A binder for this site on a nucleoside triphosphate pyrophosphohydrolase family protein had to cover a mostly helical surface where nonpolar side chains lay among acids and amides. The chemical problem was to bury the greasy patches while leaving the polar groups with partners or access to water.

Target sequence: MEISKYQEIATRTHNDELNLNESITCYGLGLTQSTDNVTDLIKQHMFCNVPIDKGIMINELSEALWNIANLTNVLGINLDEIAGHSVNTILMNKPNQTINLDNGIKQGDKVLFQGSKYLVDGSIGNLLLISNDKDDRQVTVQDVKKVDKE

Starting minibinder, 94 residues: MTMEEAFRVLYILLGRGQSVKTLKKLAQLALASVPADSEDAKLLRELIQKFQDLEDNGEDNEENIEKTIDAADNTWEKQNGLSGGAARKYYKKR

The two are predicted to dock like this:
Amino acid sequence: MEISKYQEIATRTHNDELNLNESITCYGLGLTQSTDNVTDLIKQHMFCNVPIDKGIMINELSEALWNIANLTNVLGINLDEIAGHSVNTILMNKPNQTINLDNGIKQGDKVLFQGSKYLVDGSIGNLLLISNDKDDRQVTVQDVKKVDKE
Amino acid sequence: MTMEEAFRVLYILLGRGQSVKTLKKLAQLALASVPADSEDAKLLRELIQKFQDLEDNGEDNEENIEKTIDAADNTWEKQNGLSGGAARKYYKKR
């Protein structure tokens, strides 16, 4: 499932009768509770030697994700933008993890994506961060063609 | 944050199964939003204390929390010439 599709589904239950302040408060406090519940599972593991129940962890993390999707939606932010920001931070902090791929695409290369030229800013596995004068995109190596020199 | 908004959000969070600790955080946010010497502030401080008492005594089940919110909402409506339970309509289990 694409993250943008998830956000579309998660926000179908949003109560349109709420104003902005009510909405951000509900989802922000809901996120806080979800993360507190995760911490409680970790405390039980650390202090009571109880294995972490993966089903319960999935439930609490899914509630956190639901609150994030709804909070960002009422603020006009796509989850894609948030995920992209996180990936950009990773690439900026650890540039030596940009890996030469079997197809020979690396940071600094120029590629074609959907008919437009982009610069490769970095990569993690099959994921490329590419940019040009108009936008930034995250694409897979299968979606691009490397451009010959000049 | 207005008192109307605070009660709506209290009921929404209750319907989503949020803990009394989370509801207390909301009431504290509302308290910071009203004049410290107002009747609204007095009501919110009492509500926060009732939430704390429920938590401390292990009595923070949904029924007791609902009754606590209902009593505060009714008191607030009475102080403002209201009686319809408008905020309570937002109490819907998810």

All structures and effects here came from a structure prediction model rather than measurement, and real binding may differ. Each variant was built on and compared with the reference, the best design up to that point.

## Variant 1: L13→I/R94→N

The binder's L13, in helix 1, grazed target C26 and L29, while its terminal R94 formed a salt bridge with target E63. Together the swaps were predicted to impair binding. I13 only brushed C26 and N94 had no stable partner, but neither swap could be blamed from this variant alone.

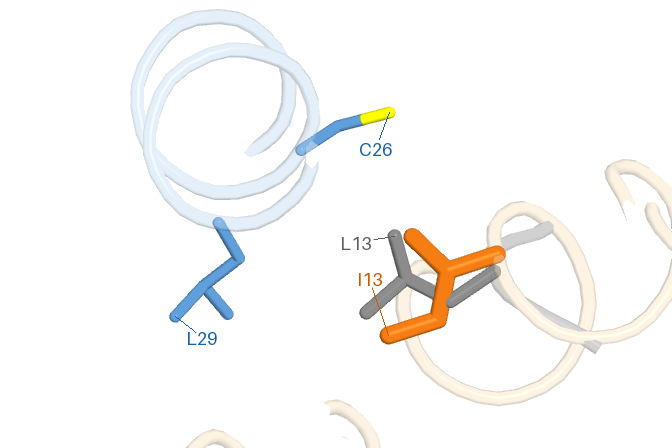
L13→I near target C26 and L29, with the old side chain gray, the new one orange and target residues blue. Each close-up shows one of several predicted models, with close polar atoms joined by dashes; the discussion ignores those that don't recur across predictions.

## Variant 2: L13→V

Valine replaced the same leucine, which lay lightly against target C26 and L29. The prediction was impaired binding. The binder could not be placed reliably, so no contacts were available to explain why.

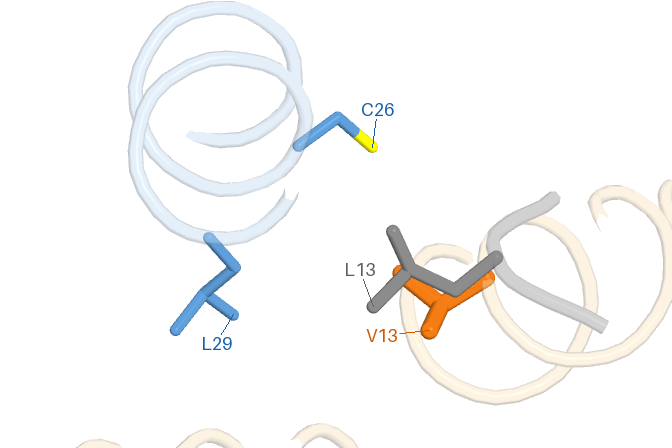
L13→V with target C26 and L29.

## Variant 3: Y90→D

In binder helix 5, Y90 rested on target loop residues E17 and L18. Predicted binding was essentially unchanged, and the swap was not kept. D90 made no lasting contact, but binder Y91 settled on L18, perhaps compensating. Binder L13 also took over from I12 against target C26.

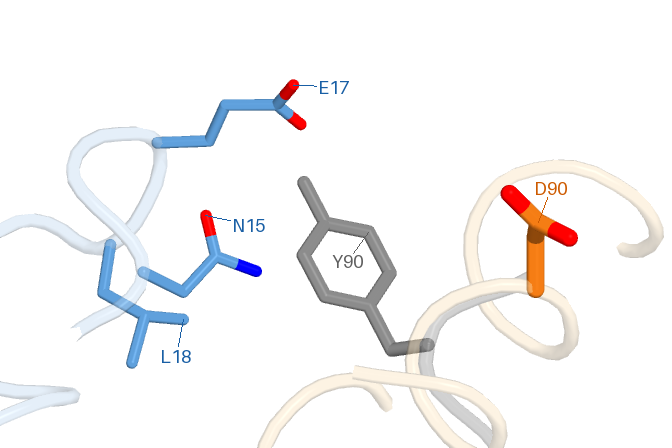
Y90→D beside target N15, E17 and L18.

## Variant 4: R94→I

This swap replaced the binder arginine paired with target E63. It was predicted to leave binding about the same, and the reference stood. I94 found no steady partner, suggesting that the terminal salt bridge contributed little.

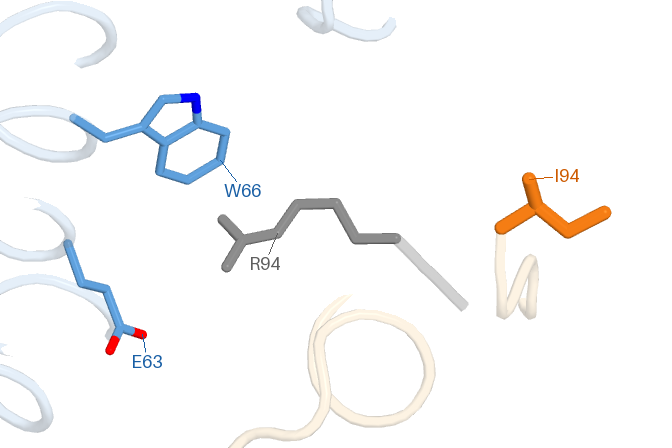
R94→I near target E63 and W66.

## Variant 5: L26→A

L26, in binder helix 2, leaned on target L29. Alanine was predicted to improve binding, and this variant became the reference. A26 hardly reached L29, but binder R8, V9 and L13 gained packing against target E22, T25 and C26, respectively. Removing bulk probably let helix 1 sit closer.

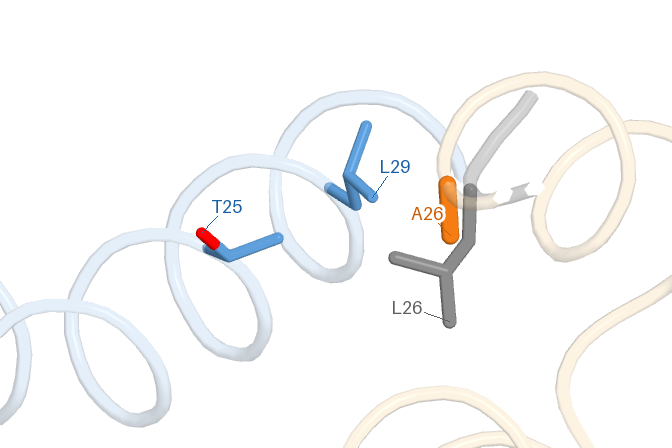
L26→A with target T25 and L29.

## Variant 6: L13→G/N74→K

Binder L13 now sat against target C26, whereas N74, in helix 4, had no regular target contact. The pair was predicted to impair binding. Neither new residue engaged the target, and binder K25 lost its salt bridge to target D36. Glycine may have left a cavity and loosened the helix, though its effect was not isolated.

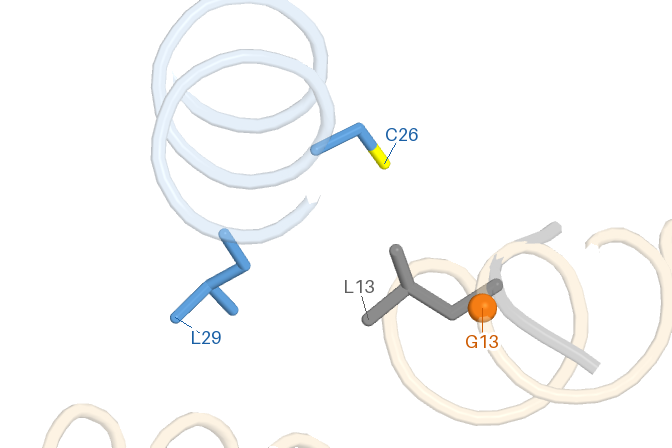
L13→G beside target C26 and L29.

## Variant 7: L13→T/R16→Y

Both swaps fell in binder helix 1, where L13 met target C26 and R16 skimmed target C26, Y27 and W66. Binding was predicted to be severely impaired. No dependable arrangement of the complex emerged, leaving the cause and each swap's share unresolved.

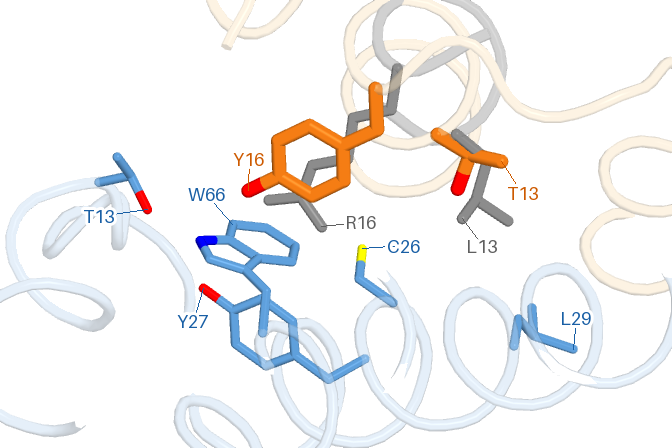
L13→T/R16→Y with the target's own T13, C26, Y27, L29 and W66.

## Variant 8: L13→I

Isoleucine, this time alone, replaced the binder leucine resting on target C26. It was predicted to impair binding. I13 lost that packing and only grazed target L29. Since the two residues are isomers, shape was the likely cause: isoleucine branches closer to the backbone.

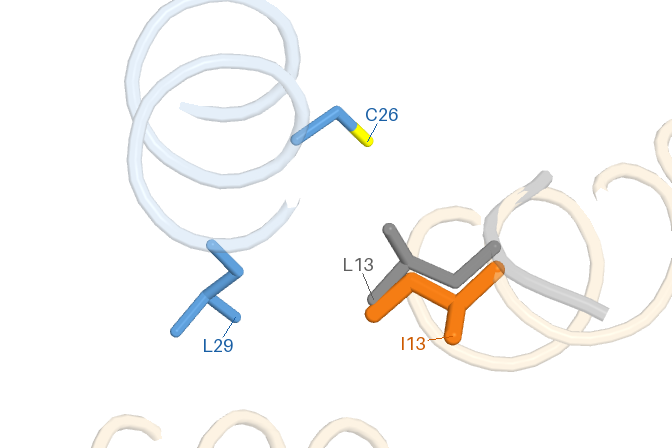
L13→I alongside target C26 and L29.

## Variant 9: Q18→F

Binder Q18, in the loop after helix 1, lay against target Q33. Phenylalanine impaired predicted binding. Yet F18 covered target G30 and Q33, binder L13 gained packing on target L29, and binder K21 paired with target D36. These added contacts did not explain the result.

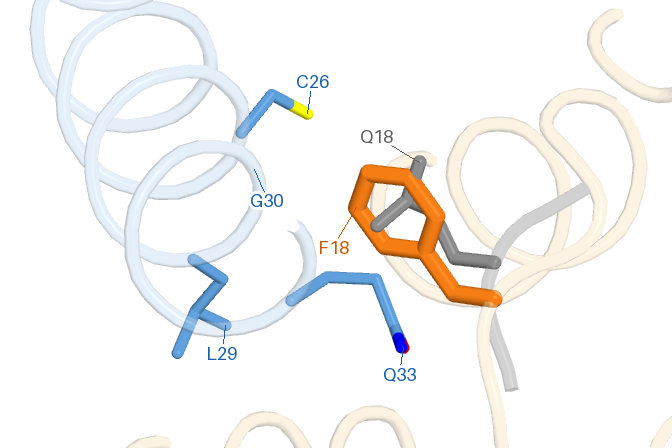
Q18→F among target C26, L29, G30 and Q33.

## Variant 10: R16→K

The binder's R16 made only glancing contact with target C26, Y27 and W66. With lysine, binding was predicted to be impaired. K16 still brushed Y27 and W66 and kept the charge, so arginine's reach or its flat guanidinium group may have mattered beside these rings.

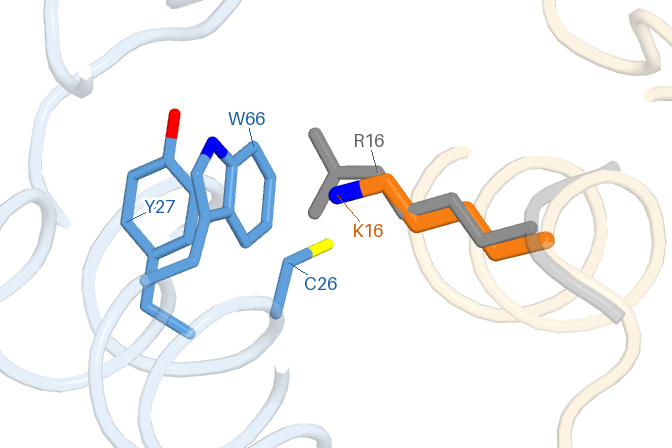
R16→K near target C26, Y27 and W66.

## Variant 11: E5→Y

E5, in binder helix 1, hydrogen-bonded to target N19 and lay against the like-charged target E22. The swap was predicted to impair binding greatly. The resulting pose was uncertain, but losing the hydrogen bond or accommodating a large ring may have outweighed any relief from repulsion.

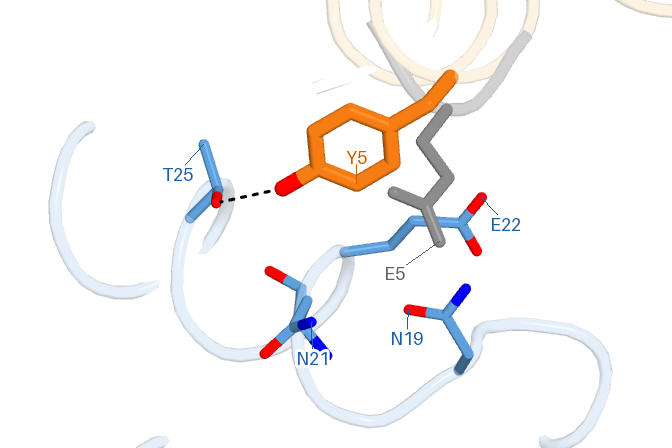
E5→Y with target N19, N21, E22 and T25.

## Variant 12: L13→V

Valine was tried in the reference carrying A26, where binder L13 was seated on target C26. The model predicted impaired binding. V13 only skimmed target L29, and binder K25 lost its packing on that residue. Valine was probably too short and branched too early to fill leucine's space.

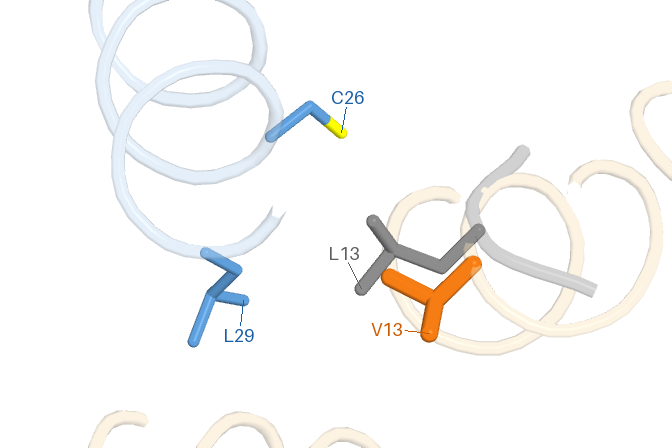
L13→V beside target C26 and L29.

## Variant 13: Q18→Y

Tyrosine replaced the binder loop glutamine that contacted target Q33. This was predicted to improve binding, and Y18 joined A26 in the reference. The ring lay over Q33 and target G30, where the lack of a side chain left room. Phenylalanine had reached the same residues, so the hydroxyl presumably made the difference, perhaps by suiting a partly exposed edge, although no hydrogen bond to the target was seen for it.

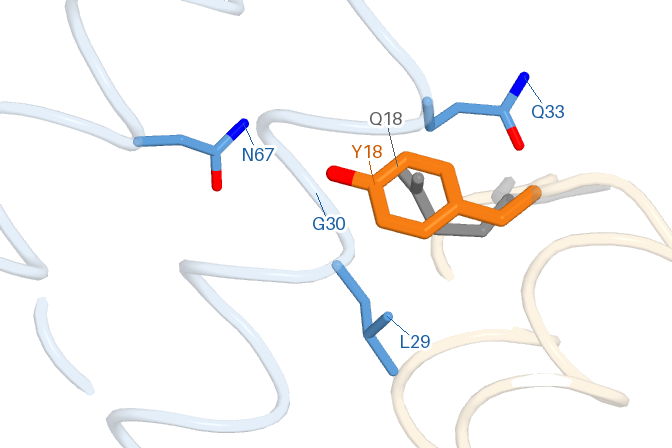
Q18→Y among target L29, G30, Q33 and N67.

## Variant 14: A26→Y

Binder A26 was just within reach of target L29. A large impairment of binding was predicted for tyrosine. Y26 pressed on target T25 and L29, while binder M1 and V9 lost their packing on T25, as did binder K25 on L29. The ring likely propped the helices apart, consistent with alanine outperforming leucine.

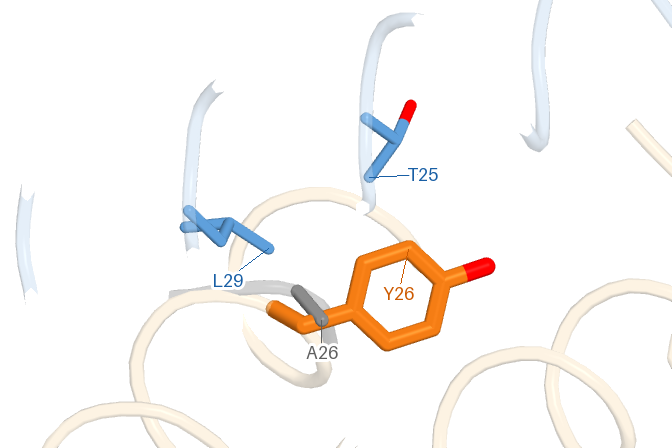
A26→Y near target T25 and L29.

## Variant 15: R16→L

In the current reference, binder R16 rested against target W66. Leucine was predicted to impair binding. L16 held no stable contact, although binder R94 regained its salt bridge to target E63. As with lysine, the replacement apparently lacked the length or flat end suited to the aromatic patch.

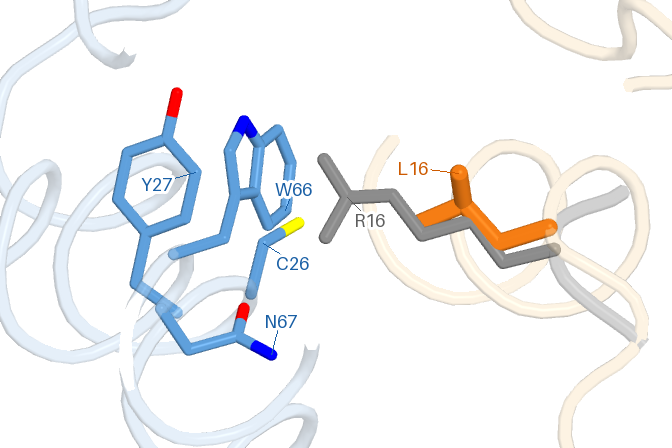
R16→L with target C26, Y27, W66 and N67.

## Variant 16: I12→V/Y90→F

I12, in binder helix 1, contacted target L18 and C26, and binder Y90 also lay on L18. The two swaps were predicted to improve binding, and both were kept. V12 retained both partners, F90 covered target E17 and L18, and binder R16 gained packing on target Y27. Slight trimming may have allowed a closer fit, but neither swap was tested alone.

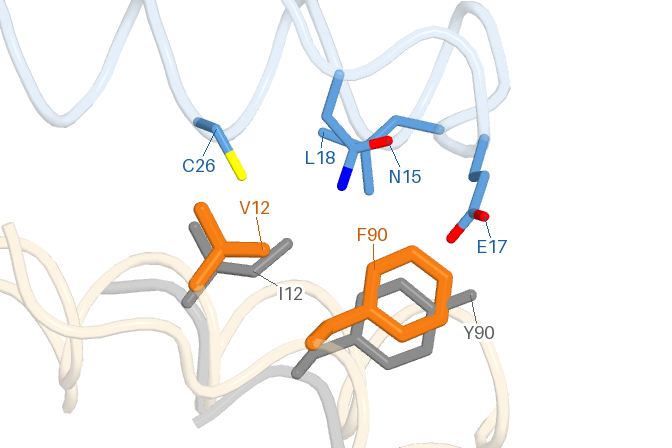
I12→V/Y90→F beside target N15, E17, L18 and C26.

## The final design and the target's preferences

Variant 16 was the best overall, carrying I12→V/Q18→Y/L26→A/Y90→F. Its predicted binding was much improved over the start, and its interface was modelled with confidence.

Final sequence: MTMEEAFRVLYVLLGRGYSVKTLKKAAQLALASVPADSEDAKLLRELIQKFQDLEDNGEDNEENIEKTIDAADNTWEKQNGLSGGAARKFYKKR

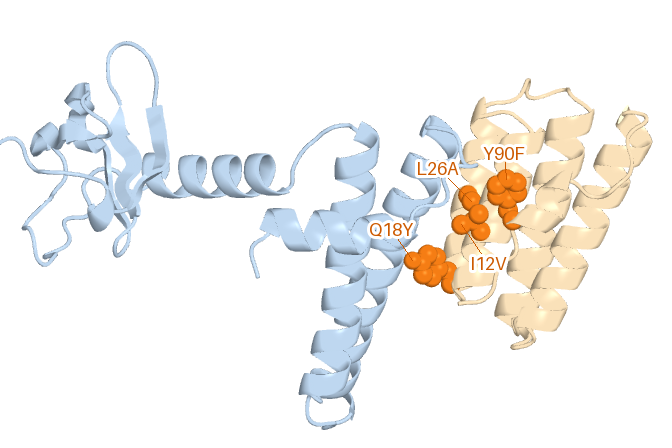
The final complex, with the target pale blue, the binder pale orange and side chains differing from the start as orange spheres.

The predictions favored a binder whose helix 1 lay close to the target, with V9, V12 and L13 gathered around target C26. Along that helix, binder E5 hydrogen-bonded to target N19, R8 paired with target E22, and R16 lay against target Y27 and W66. Binder S19 and T22 hydrogen-bonded to target Q33, and binder K25 bridged to target D36, though these positions were never varied.

Among the binder positions tested, the predictions preferred glutamate at 5, leucine at 13, arginine at 16, tyrosine at 18 and a small side chain at 26, with valine at 12 and phenylalanine at 90 supported only as a pair. Positions 90 and 94 each tolerated losing their contacts. The changes to avoid were tyrosine at 5, shortening or β-branching at 13, lysine or leucine at 16, phenylalanine at 18, and bulk at 26, where added local contact came at the expense of neighboring packing.